# Fitting a minibinder to a peptidyl-prolyl isomerase

A surface that mixes oily side chains with acidic groups and exposed backbone poses a chemical problem: a binder must cover the greasy parts without stranding polar atoms away from water. The target here, a peptidyl-prolyl cis-trans isomerase from Betaproteobacteria, presents such a surface to an 83-residue minibinder.

Target sequence: MTTSATPSDLPVVQAGSFLTLHYRLAGPAGDVINTFNEKPATLSLGAGELSPAMEDKLIGLAEGTHTTFELPAGEAFGERNPDMMQWVARKLMNELGDPHEQYTAGDVVQFPTPDGSGSYAGAVVQVREDGAVLFDFNHPLAGQPVTFEVKLIGVL

Starting binder: SNADSYLFFLFVDGKGDVEIFGESDPDPSEDLIDEVYEVAEEAIENIDDNEYEKETDDYSFKALALRDEFGNIHMMIIVAKKK

All structures and binding effects here are computed, and experiments might show something different.

Initially, binder F9, F11 and F21 cover a patch that includes target L92, L96 and P114, while binder L64 and L66 reach target M84, Y120 and F137. Each step makes one swap in the working design, the best binder so far.

## 1. D49N

D49N is expected to improve binding. The binder's loop aspartate has no lasting partner, whereas asparagine rests against target E79 and hydrogen-bonds to its backbone. Trading a negative charge for a hydrogen-bond donor probably suits this acidic neighbour. The swap is kept.

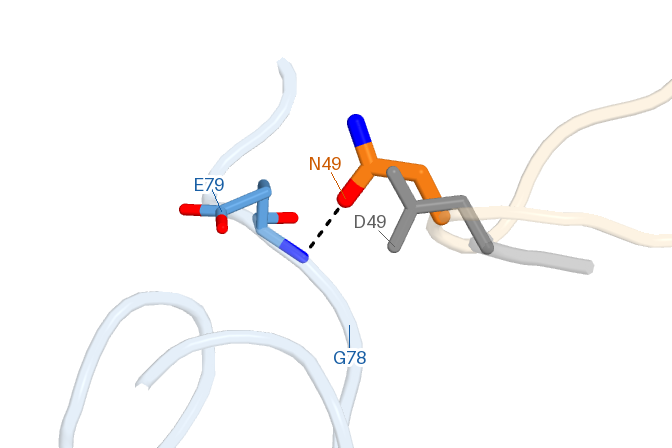
D49N beside target G78 and E79, with the old side chain gray, the new one orange and target residues blue. These views use one predicted model apiece and draw its polar contacts as dashes; some don't hold up in repeat predictions, and the text doesn't count them.

## 2. L64F

Carrying L64F, the binder is predicted to bind worse than the working design. Leucine lies against target D83 and M84. Phenylalanine also reaches target N81, but the binder shifts and its L66 leaves target F137, suggesting that the ring is too bulky. L64 stays.

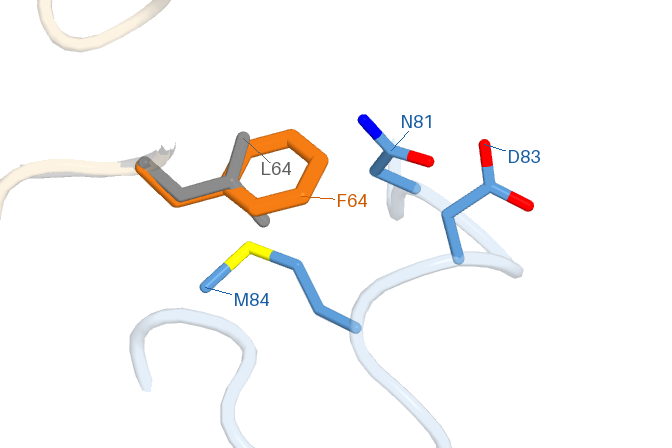
L64F with target N81, D83 and M84.

## 3. L7V

Due to L7V, the modelled interaction is undermined. Leucine on the binder's first strand leans on target Q86, which valine only grazes. The shorter side chain seems to lack the necessary reach, so leucine remains.

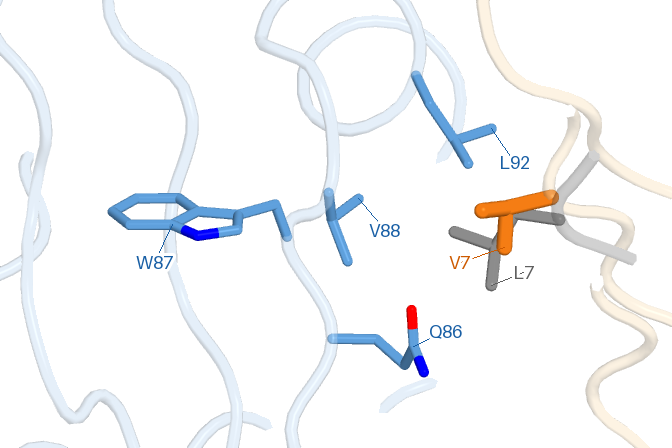
L7V near target Q86, W87, V88 and L92.

## 4. L7A

L7A is expected to weaken binding greatly. Alanine also falls short of target Q86, and now the binder moves, separating its F9 and F21 from target L96 and Y120, respectively. Leucine may help position the whole sheet, and it is retained.

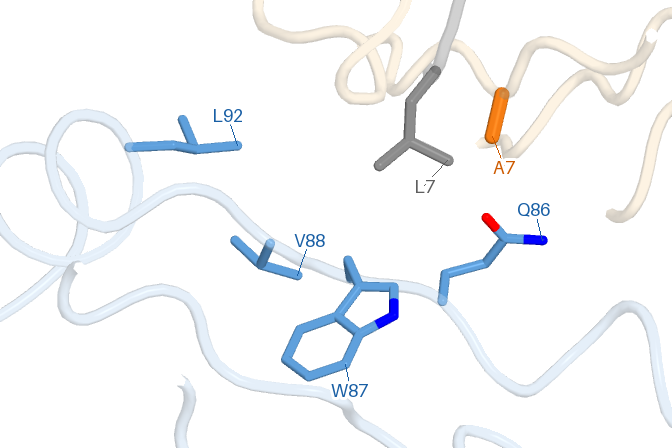
L7A near target Q86, W87, V88 and L92.

## 5. E51N

With E51N, the binder is predicted to bind much like the working design. Glutamate hydrogen-bonds to target N81 but lies near the like charge of target D83. Asparagine bonds to both, yet this tidier chemistry brings no clear benefit. E51 stays.

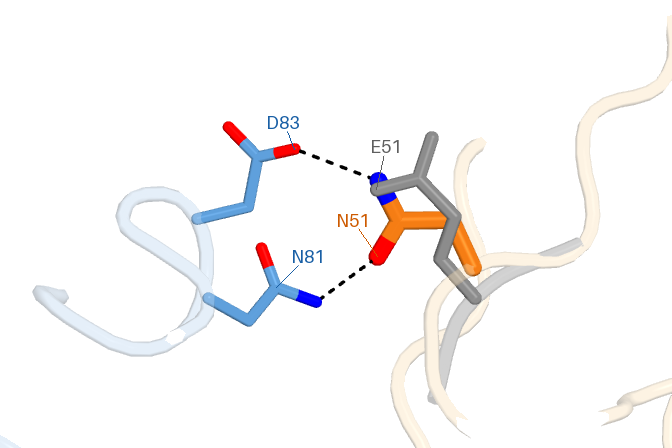
E51N with target N81 and D83.

## 6. F70L

Due to F70L, the computed interaction is greatly reinforced. Phenylalanine in this binder loop rests on target I33. Leucine instead settles against target Y23 and L50, and its backbone hydrogen-bonds to that of target S51.

The smaller, branched side chain may let the loop seat more closely. Binder E69 gains a backbone bond to target S119, and binder M76 engages target M84 and F137, while its neighbours M75 and I77 give up contacts. F70L joins the working design.

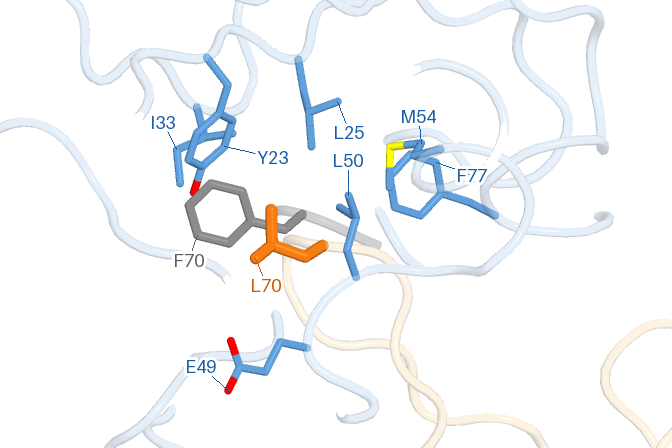
F70L among target Y23, I33, L50 and nearby residues.

## 7. R67Y

R67Y is expected to weaken binding. Arginine extends from the binder's fourth strand along target F77 and H139, hydrogen-bonding to the F77 backbone. Tyrosine finds no stable partner, and the contacts just gained by binder E69 and M76 disappear. A rigid ring apparently cannot replace this long, flexible donor, so R67 remains.

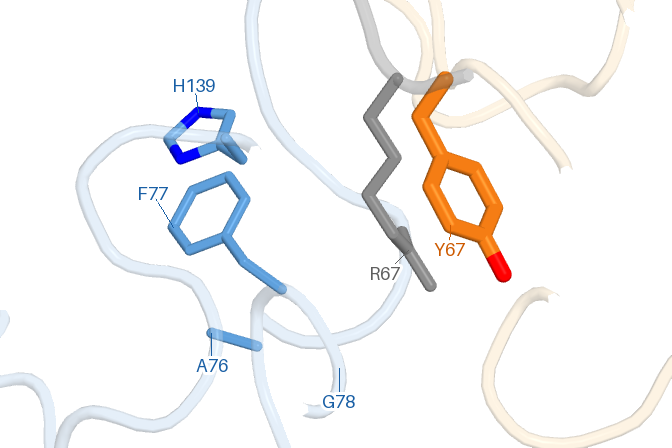
R67Y with target A76, F77, G78 and H139.

## 8. L7Q

Carrying L7Q, the binder is predicted to bind less well than the working design. Glutamine is long enough, yet scarcely meets target Q86, where leucine rests. Leucine's shape and nonpolar character therefore seem to matter alongside reach. The swap is dropped.

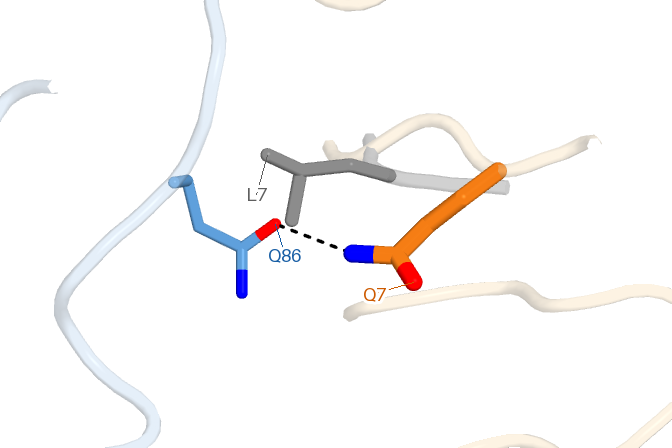
L7Q beside target Q86.

## 9. D68N

D68N severely undermines the modelled interaction. Both side chains only brush the region around target S119. With asparagine, however, the binder shifts, its R67 leaves target H139, and its E69 loses the backbone bond to target S119. Aspartate may organize the adjoining binder loop, though its own contacts do not explain so large an effect. D68 stays.

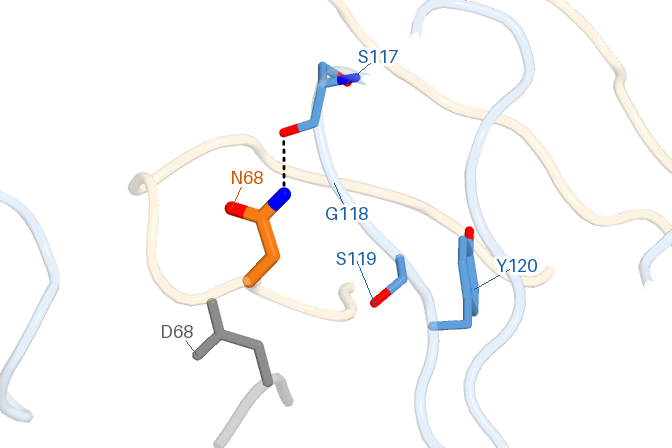
D68N near target S117, G118, S119 and Y120.

## 10. N72G

N72G is expected to improve binding. Asparagine, on the binder's fifth strand, hydrogen-bonds to the backbone of target G48, E49 and L50, whereas glycine hardly touches them. Lost bonds cannot explain a gain, but glycine might relieve backbone strain or crowding near binder L70. The swap is carried forward.

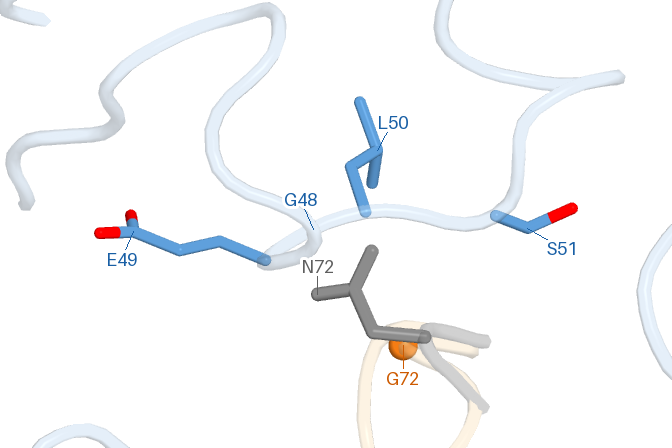
N72G beside target G48, E49, L50 and S51.

## 11. M76S

Carrying M76S, the binder is predicted to bind far worse than the working design. Methionine spans target M84, Q86 and F137 from the fifth strand, while serine offers only a hydrogen bond to Q86. That bond probably cannot repay the lost hydrophobic packing. M76 is retained.

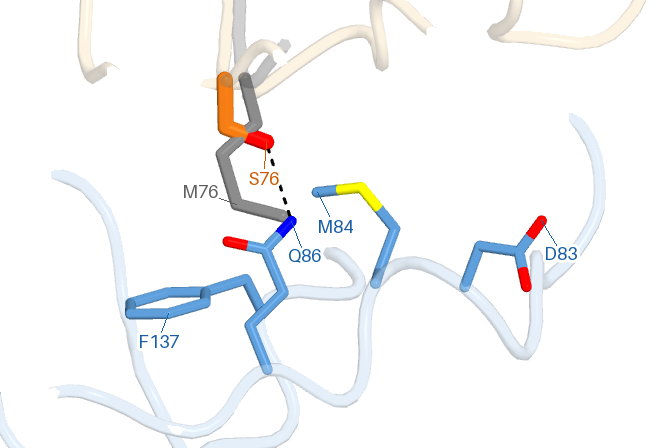
M76S with target D83, M84, Q86 and F137.

## 12. E69T

After E69T, the computed interaction is essentially undisturbed. Threonine preserves this loop position's contact with target I33 and its hydrogen bonds to target S119 and H139, adding another to S119. Much of this bonding uses the binder's backbone, which may explain the tolerance. The working design keeps E69.

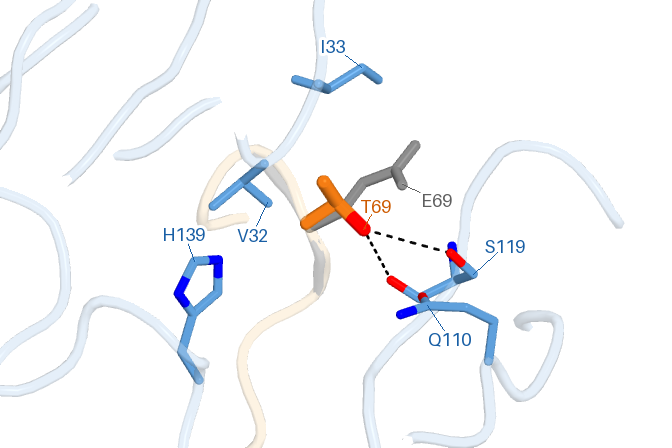
E69T near target I33, S119 and H139.

## 13. F11R

F11R is expected to weaken binding sharply. The first-strand phenylalanine covers the target loop of T113, P114 and D115. Arginine exchanges that cover for a salt bridge to D115, and binder F9 loses target L92. An aromatic face against proline appears to be worth more than the charge pair. F11 stays.

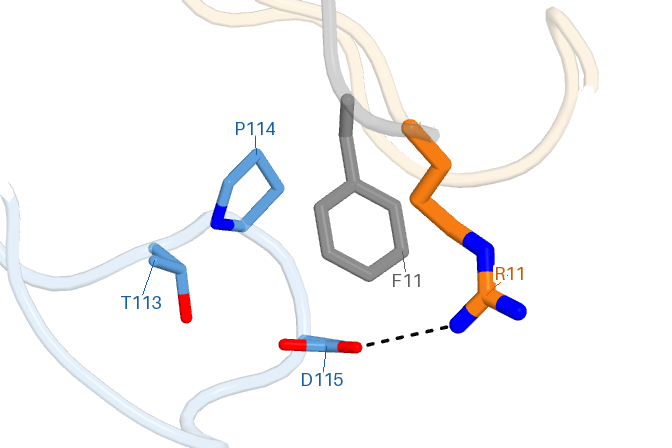
F11R with target T113, P114 and D115.

## 14. R67Y

Carrying R67Y, now alongside G72, the binder is predicted to bind far worse than the working design. This time tyrosine lies against target F77 and H139, but it still lacks arginine's hydrogen bond, and binder M76 parts from target M84 and Q86. Both attempts suggest that packing alone cannot replace arginine, which remains.

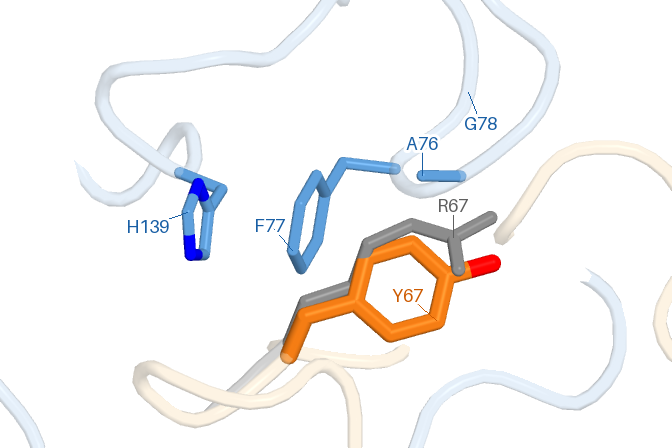
R67Y beside target A76, F77, G78 and H139.

## 15. G22A

With G22A, the modelled interaction is about the same. Glycine on the binder's second strand only skims a target helix, while alanine's methyl group meets that helix at E95 and L96. There seems to be room for it but little reward, so G22 stays.

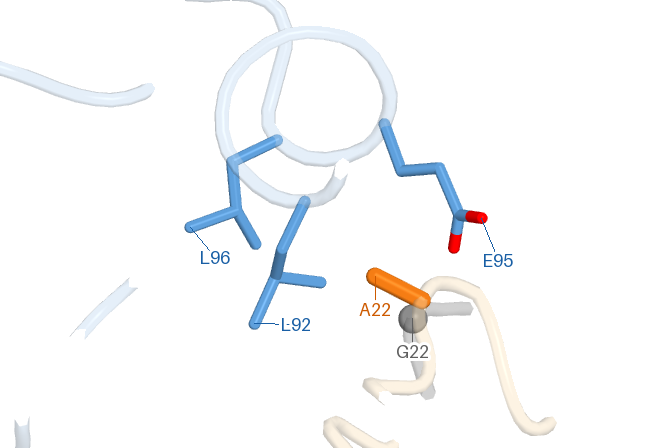
G22A near target L92, E95 and L96.

## 16. F21V

F21V is expected to weaken binding. The second-strand phenylalanine bridges target L96, P114 and Y120, but valine reaches only P114. A broad side chain is probably needed to span them, and F21 is kept.

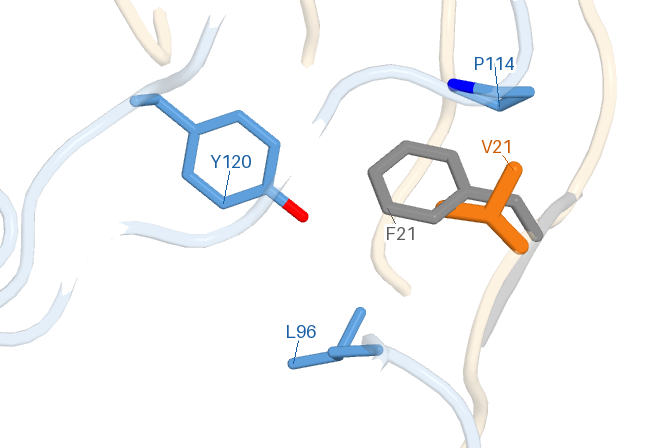
F21V with target L96, P114 and Y120.

## 17. L70H

Carrying L70H, the binder is predicted to bind worse than the working design. Leucine nestles among target Y23, I33 and L50. Histidine makes only glancing contact and loses the backbone bond to target S51, plausibly because a polar ring suits this oily recess poorly. L70 remains.

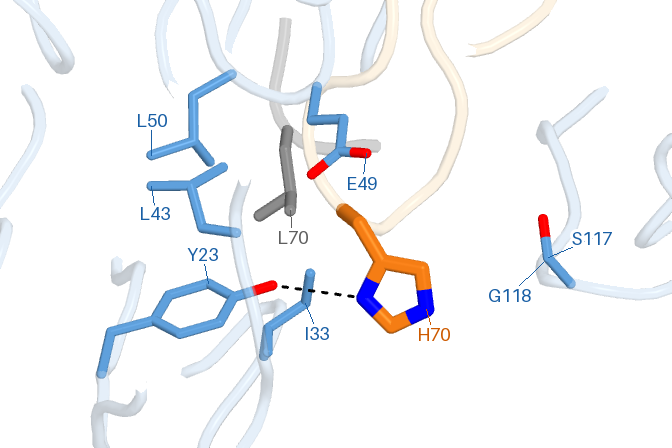
L70H among target Y23, I33, L50 and nearby residues.

## What this target wants

The best design combines D49N, F70L and N72G. It is predicted to bind far better than the starting binder, with a confidently modelled interface.

Final binder: SNADSYLFFLFVDGKGDVEIFGESDPDPSEDLIDEVYEVAEEAIENIDNNEYEKETDDYSFKALALRDELGGIHMMIIVAKKK

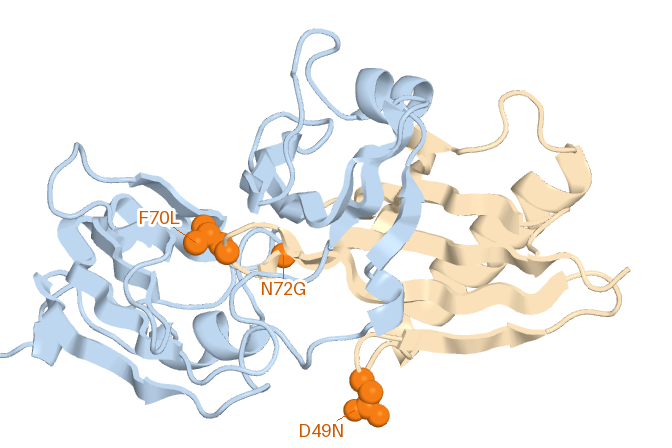
The final complex, with the target pale blue, the binder pale orange and side chains changed from the start as orange spheres.

The predictions favor hydrophobic side chains matched to each site. On the binder, these are aromatic rings at 11 and 21 around target P114, leucine at 7 and 64, methionine at 76 against target M84 and F137, and leucine at 70 beside target Y23 and L50. Binder F9 and L66 also cover oily surface, though neither is varied here.

Among the binder's other positions, the predictions favor arginine at 67 to bond with the target backbone, aspartate at 68 despite its sparse contacts, and glycine at 72. Asparagine is preferred over aspartate at 49, although in the final model binder N50 makes the bond to target E79. Positions 22, 51 and 69 tolerate the swaps tried.

The models argue against shrinking the binder's L7, F21 or M76, enlarging L64, placing rings at 67 or 70, and trading hydrophobic cover for a lone hydrogen bond or salt bridge.